Changing a minibinder against TsaE, round by round

The starting design is a 94-residue helical minibinder that lays its first two helices against an acidic, partly hydrophobic patch of TsaE, a tRNA threonylcarbamoyladenosine biosynthesis protein from Bacteroidota. All structures and binding effects here come from prediction, with no lab measurement behind them.

Target: MVTVSIDQLSSFAQAFWRQAGDAKVFLFNGEMGAGKTTLIEALCAAKGVKERMGSPTFSIINQYSYAENGEEKMIYHIDLYRLKDEEEIIQAGVEDCVYSGNICFVEWPQKAPDLFDDAAVKVFIEAVGETERRVKLLLPKQSVKEQS

Starting design: SEEEIERALRFYQLALRIYKEKLEQIKEMERHPSAGISAAQIRFARELLKPAVDRAIKKTKKIIERYKGEPEYRDYVEKFRELYKKLKELRKKV

Co-folded model of the target and the binder:
Amino acid sequence: MVTVSIDQLSSFAQAFWRQAGDAKVFLFNGEMGAGKTTLIEALCAAKGVKERMGSPTFSIINQYSYAENGEEKMIYHIDLYRLKDEEEIIQAGVEDCVYSGNICFVEWPQKAPDLFDDAAVKVFIEAVGETERRVKLLLPKQSVKEQS
Amino acid sequence: SEEEIERALRFYQLALRIYKEKLEQIKEMERHPSAGISAAQIRFARELLKPAVDRAIKKTKKIIERYKGEPEYRDYVEKFRELYKKLKELRKKV
Repeated sequence: MVTVSIDQLSSFAQAFWRQAGDAKVFLFNGEMGAGKTTLIEALCAAKGVKERMGSPTFSIINQYSYAENGEEKMIYHIDLYRLKDEEEIIQAGVEDCVYSGNICFVEWPQKAPDLFDDAAVKVFIEAVGETERRVKLLLPKQSVKEQS
Repeated sequence: SEEEIERALRFYQLALRIYKEKLEQIKEMERHPSAGISAAQIRFARELLKPAVDRAIKKTKKIIERYKGEPEYRDYVEKFRELYKKLKELRKKV
């Protein structure tokens, strides 16, 4: 668990990616206003995301692109807050993004807890001051490859 | 826990219904192609549905294996066995 100030977000994001390894799905848990979206933006910036690609609706699924080893790669940022229930989440095709093999950030994952599997990293964030956040990562226990 | 298995059962029953609806929509598009939807787009929709159903099959099987020896969960396990069978039948059509 790490306390992070807003001016430390860039270095925290670099450490985050080192700890994450090959993980693709990150589930962000925290109260409204805890800084989930701000942290996600810093994580995207650390990957080299410079501009957003268009999204069918910005209220649910956002797409970002970045270059890695000369290849264009995608990040999905999904915010489940505004969806009414699990039916809307399934109909919206959130599962297709989560299991696409691309990096996927999910806010409010408790709206559909059975959608995700044990390979997802759980990220907990809470405000502990005006500019300070406490962040905890729960990494999955690695013994079986996702593809199998 | 009983709360977790009941929640999972409702989720996958809902998923089965929605996957069936998506398959029917795909079949309708195949029978009545429109100028705005290509054969490639219809094929892609089927290719997305396949792994979704496969994941549901895998997850329901895992739940069955987790709880099949526990008498207090016997009714839930039977419901998951029915769901698993229906998902397997759906998969043959996708």

On binder helix 1, Phe11, Leu14 and Ile18 gather around target Ile90. Arg7 and Arg17 form salt bridges with target Asp114 and Glu87, while Tyr12 and Tyr19 hydrogen-bond to the target's Asp114 backbone and Glu95. On helix 2, Leu48 rests against target Asp96, and Arg55 pairs with target Glu95. Each round changes the baseline, meaning the best design so far.

The F11V, R17L variant is predicted to bind far worse, with no reliable pose. Binder Phe11 lies against target Glu86, Ile90, Asp114 and Leu115, a span valine probably cannot cover. Leucine also cannot replace Arg17's salt bridge to target Glu87. Either loss could be responsible.

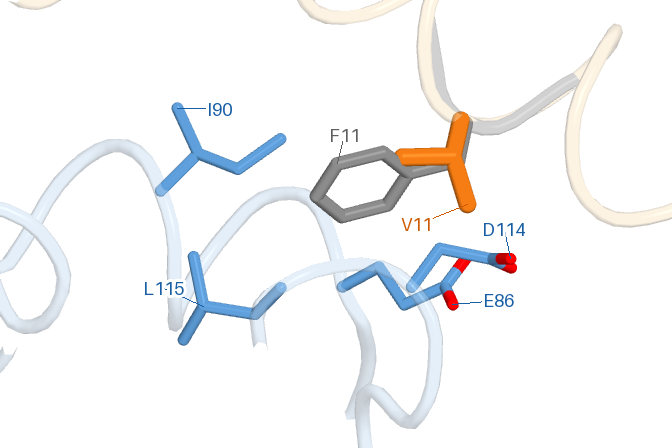
F11V overlaid on the baseline pose, with the old side chain gray, the new one orange, and target Glu86, Ile90, Asp114 and Leu115 blue. Throughout, dashed lines are the polar contacts of just the one model drawn; the text counts only contacts that most of the models share.

Round two, F11Y, K22R and M29Q, gives tighter predicted binding. Binder Tyr11 keeps the old ring's contacts, and position 29 stays off the target. Where Lys22 only grazes target Ile90 and Gln91, Arg22 hydrogen-bonds to the Ile90 backbone, though binder Leu14 slips off target Glu86 and Ile90. The new bond may help, but the changes are not separated. This becomes the baseline.

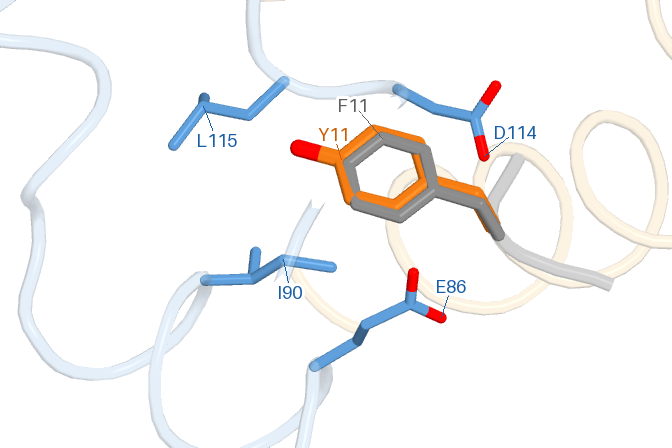
F11Y beside target Glu86, Ile90, Asp114 and Leu115.

Y12R with K62Y seems to hurt modelled binding badly, leaving no dependable pose. Binder Tyr12 bonds to the target's Asp114 backbone, whereas Lys62 has no steady contact. Arginine might look suited to an acidic neighbor, but a flexible charged chain may fit poorly where a ring sits. Tyr62 could also be at fault.

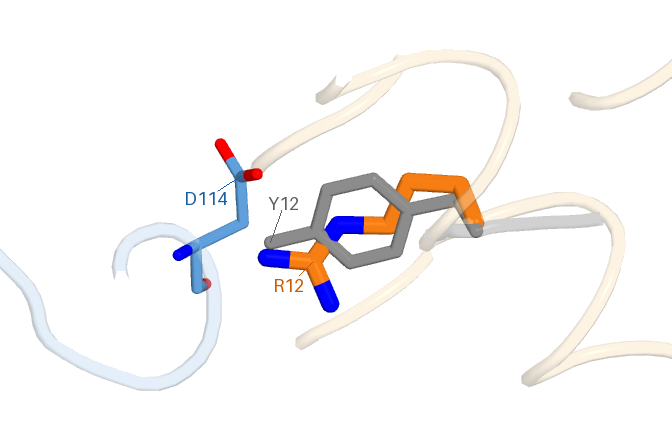
Y12R near target Asp114, overlaid on the baseline pose.

The A8S, I18V, K59S variant is also predicted to bind much worse and finds no convincing pose. Binder Ala8 only brushes target Asp114, but Ile18 nestles against target Ile90 and Gln91, and Lys59 reaches target Asp117 and the Phe116 backbone. Shortening those two side chains plausibly costs both packing and reach.

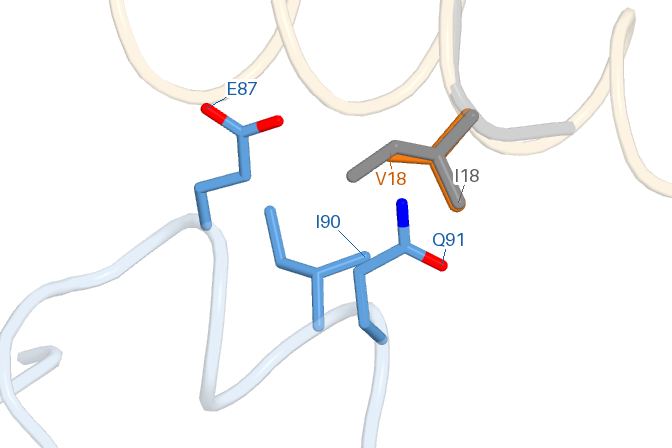
I18V overlaid on the baseline pose, with target Glu87, Ile90 and Gln91.

With Y12F and F44L, the binder is expected to hold more tightly. Binder Phe12 gives up the hydrogen bond and only skims target Asp114, so that bond looks dispensable. Position 44 stays off the target. Meanwhile, binder Lys59 gains hydrogen bonds to target Tyr99 and the Leu115 backbone, perhaps through subtle repacking. Both changes carry forward.

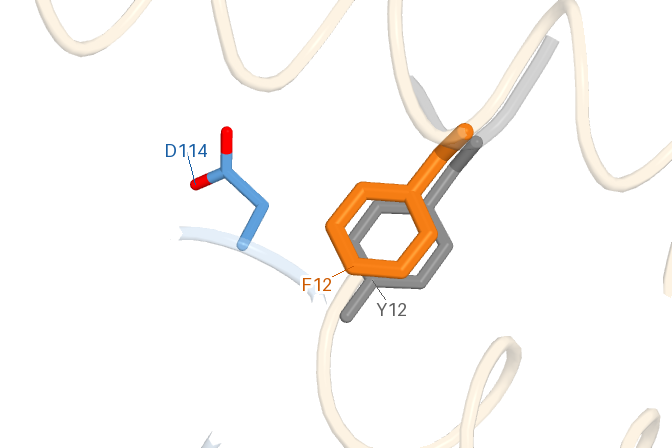
Y12F next to target Asp114.

Trying A52H with K59Y hurts predicted binding a great deal. Binder His52 adds packing on target Glu95 and Asp96 and a hydrogen bond to the latter. Tyr59, however, bonds only to target Asp114, abandoning lysine's links to Tyr99 and the Leu115 backbone. Binder Leu48 and Arg55 lose packing too. The histidine may crowd its neighbors, and tyrosine lacks the charge that suits this acidic surface.

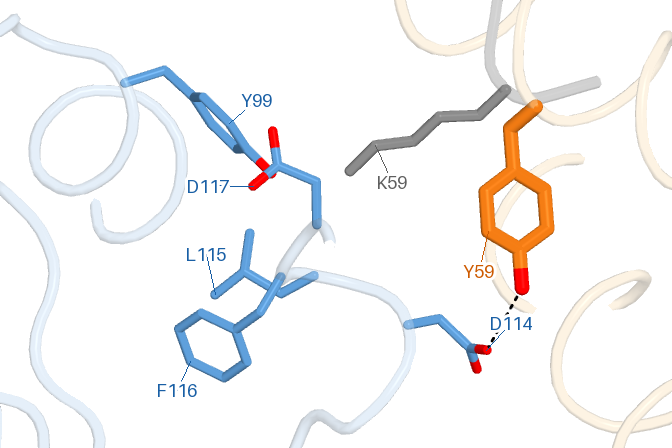
K59Y among target Tyr99, Asp114, Leu115, Phe116 and Asp117.

The A8R, R55M variant is computed to bind far worse. Binder Arg8 hardly engages target Asp114, much like alanine. Met55 still lies against target Tyr99 but, being uncharged, loses the salt bridge to Glu95. The pose shifts, making some new contacts while pulling binder Arg7 off target Pro113 and Tyr11 off target Leu115. That salt bridge may help hold the binder in register.

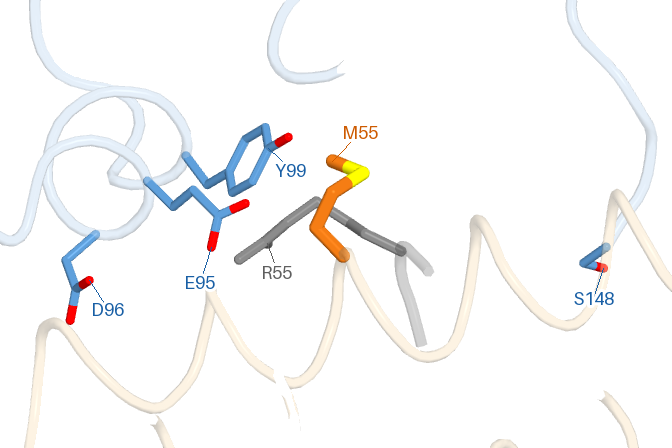
R55M with target Glu95, Asp96, Tyr99 and Ser148.

For A45K and L90F, predicted binding is about level with the baseline, which stays. These binder positions, on helices 2 and 3, make no steady target contact before or after, which likely explains the indifference.

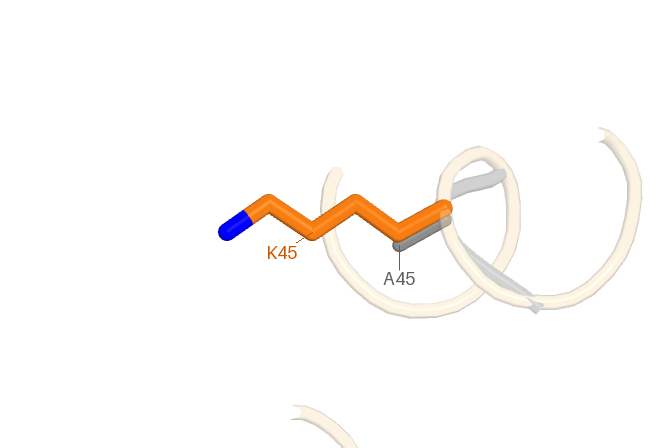
A45K, with no target residue close enough to draw.

Y11M plus F12Y appears very damaging to modelled binding, and no trustworthy pose emerges. Binder Tyr12 was compatible with docking in earlier baselines, so suspicion falls on Met11. Methionine is hydrophobic but lacks the flat, rigid face that tyrosine sets against target Ile90 and Leu115.

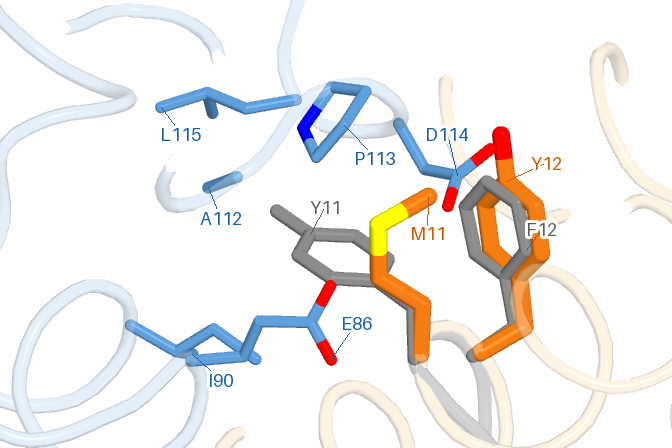
Y11M and F12Y overlaid on the baseline pose, near target Glu86, Ile90, Asp114 and Leu115.

The Y11I, L14V variant is predicted to bind far worse, again without a settled pose. Binder Leu14 touches only target Glu87, while Tyr11 spans the patch from target Glu86 to Leu115. Branched isoleucine probably fills that space poorly, as valine may have in round one.

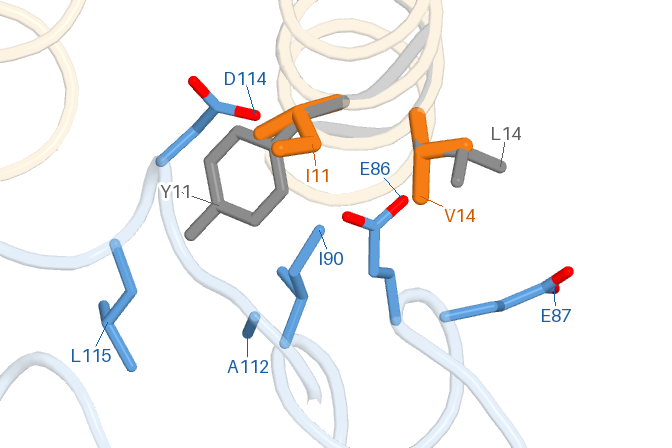
Y11I and L14V overlaid on the baseline pose, near target Glu86, Glu87, Ile90, Asp114 and Leu115.

As for K58A, K61G and G69D, the computed binding is roughly unchanged, and they are not kept. None of these binder positions holds a steady target contact in either form. Removing two lysines costs little here, suggesting that placement matters more than overall positive charge.

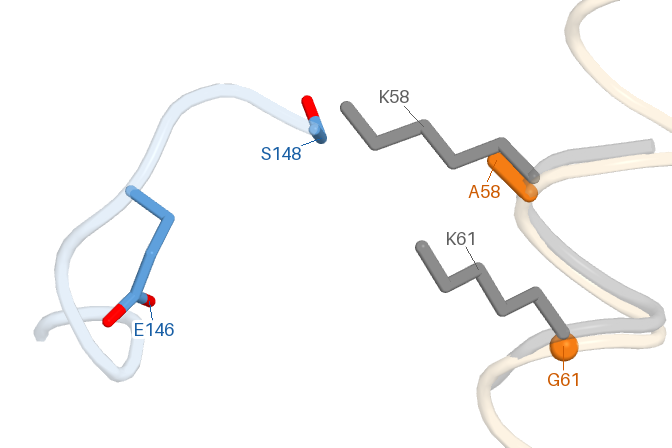
K58A and K61G with target Glu146 and Ser148.

L14V, A52S and K58R together look neutral for predicted binding. Binder Val14 touches target Glu86 and Ile90 as well as Glu87, Ser52 hydrogen-bonds to target Glu95, and Arg58 stays clear. The extra contacts bring no clear gain, so the baseline stands. Since Val14 is tolerated here, Y11I is the likelier culprit in round ten.

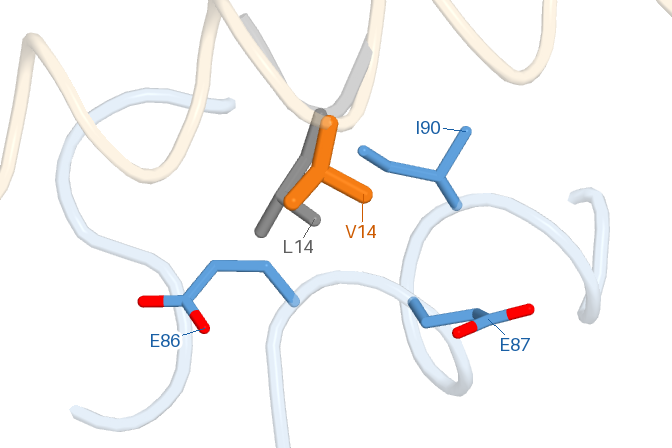
L14V against target Glu86, Glu87 and Ile90.

The A39P, K61G variant is expected to bind about as well and is set aside. Proline and glycine can both unsettle a helix, but neither binder position has a steady target contact before or after.

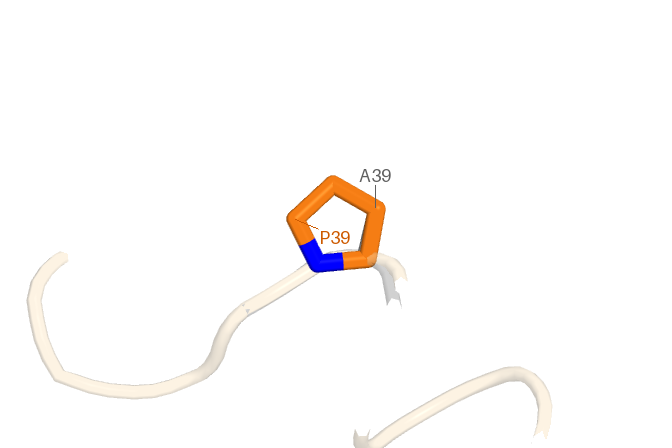
A39P, with no target residue within drawing range.

With R7A and R22K, modelled binding is much looser. Binder Lys22 keeps arginine's hydrogen bond to the target's Ile90 backbone. Ala7, though, loses the salt bridge to target Asp114 and the packing on Pro113, which makes it the stronger suspect. Binder Tyr11 also comes off target Leu115, and Leu48 off target Asp96, despite some new packing along helix 1.

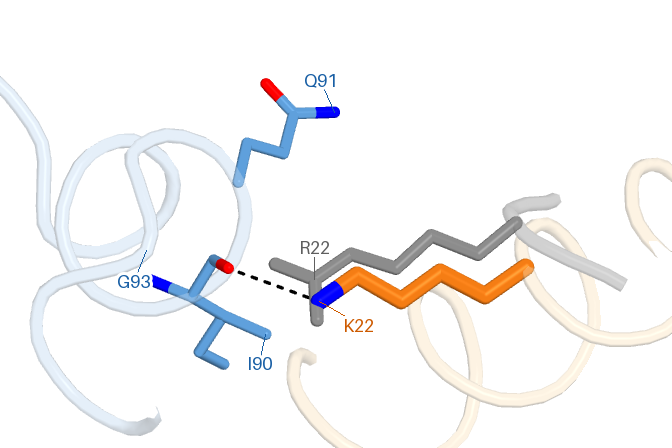
R22K near target Ile90, Gln91 and Gly93.

Y11F, A45K and K85E seem to make little difference to predicted binding, so the baseline holds. Binder Phe11 touches the same target residues as tyrosine, while positions 45 and 85 remain off the interface. The ring, more than its hydroxyl, appears to be what counts.

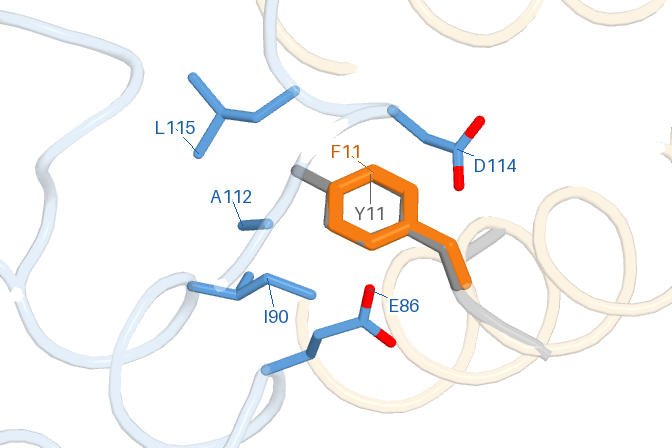
Y11F beside target Glu86, Ile90, Ala112, Asp114 and Leu115.

The Y19M, E21A, L48I variant is predicted to bind far worse, with no credible pose. Methionine cannot reproduce binder Tyr19's hydrogen bond to target Glu95, and isoleucine reshapes the side chain resting on target Asp96. Binder Glu21 only grazes target Gln91, so the other two changes look more consequential.

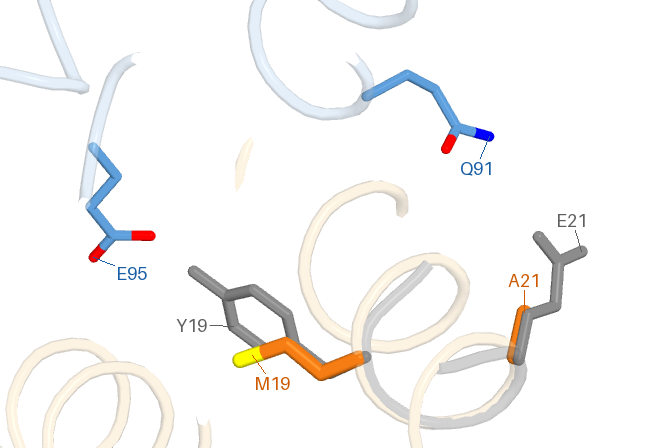
Y19M and E21A overlaid on the baseline pose, with target Gln91 and Glu95.

For L23F and A35G, expected binding is much like the baseline's, and neither is adopted. Binder position 23, on helix 1, and position 35, in a loop, have no steady target contact with either side chain.

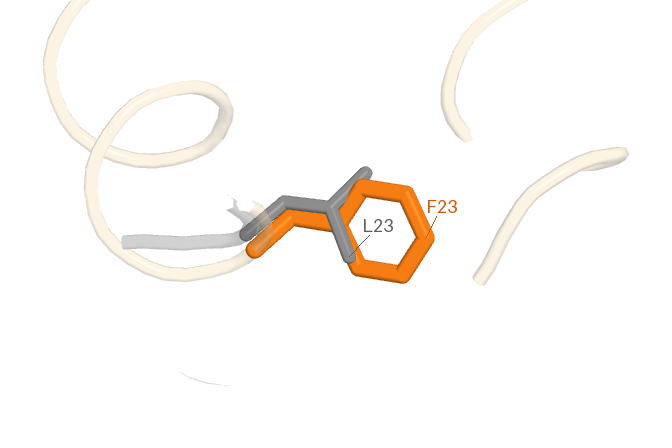
L23F, with no target residue near enough to show.

The best design overall comes from round five and carries F11Y, Y12F, K22R, M29Q and F44L. It is predicted to bind far better than the start, with a confidently modelled interface.

Final design: SEEEIERALRYFQLALRIYKERLEQIKEQERHPSAGISAAQIRLARELLKPAVDRAIKKTKKIIERYKGEPEYRDYVEKFRELYKKLKELRKKV

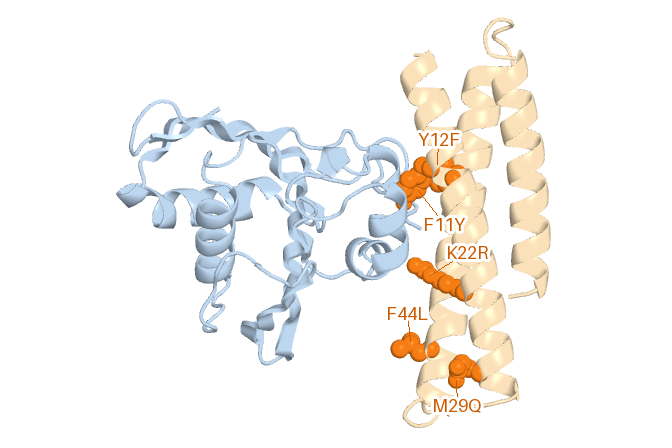
The final complex, with the target pale blue, the binder pale orange, and side chains that differ from the start as orange spheres.

Since the changes always come in groups, lessons about single positions are inferences. The predictions favor an aromatic ring, tyrosine or phenylalanine, at binder position 11 over target Ile90 and Leu115, with Ile18 packing nearby and leucine or valine at 14. Position 12 does well with phenylalanine.

Around that center, they favor long, positive binder side chains facing the target's acids: Arg7 to Asp114, Arg10 to Glu86, Arg17 to Glu87 and Arg55 to Glu95. Binder Arg22 and Lys59 supply hydrogen bonds to the target backbone, with Lys59 also reaching target Tyr99. Binder Tyr19 on target Glu95 and Leu48 on target Asp96 look worth keeping.

The predictions argue against non-aromatic residues at 11, against removing the charge at 7, 17, 55 or 59, and against assuming that more contacts mean a better binder. Changes confined to positions away from the interface mostly leave predicted binding where it is.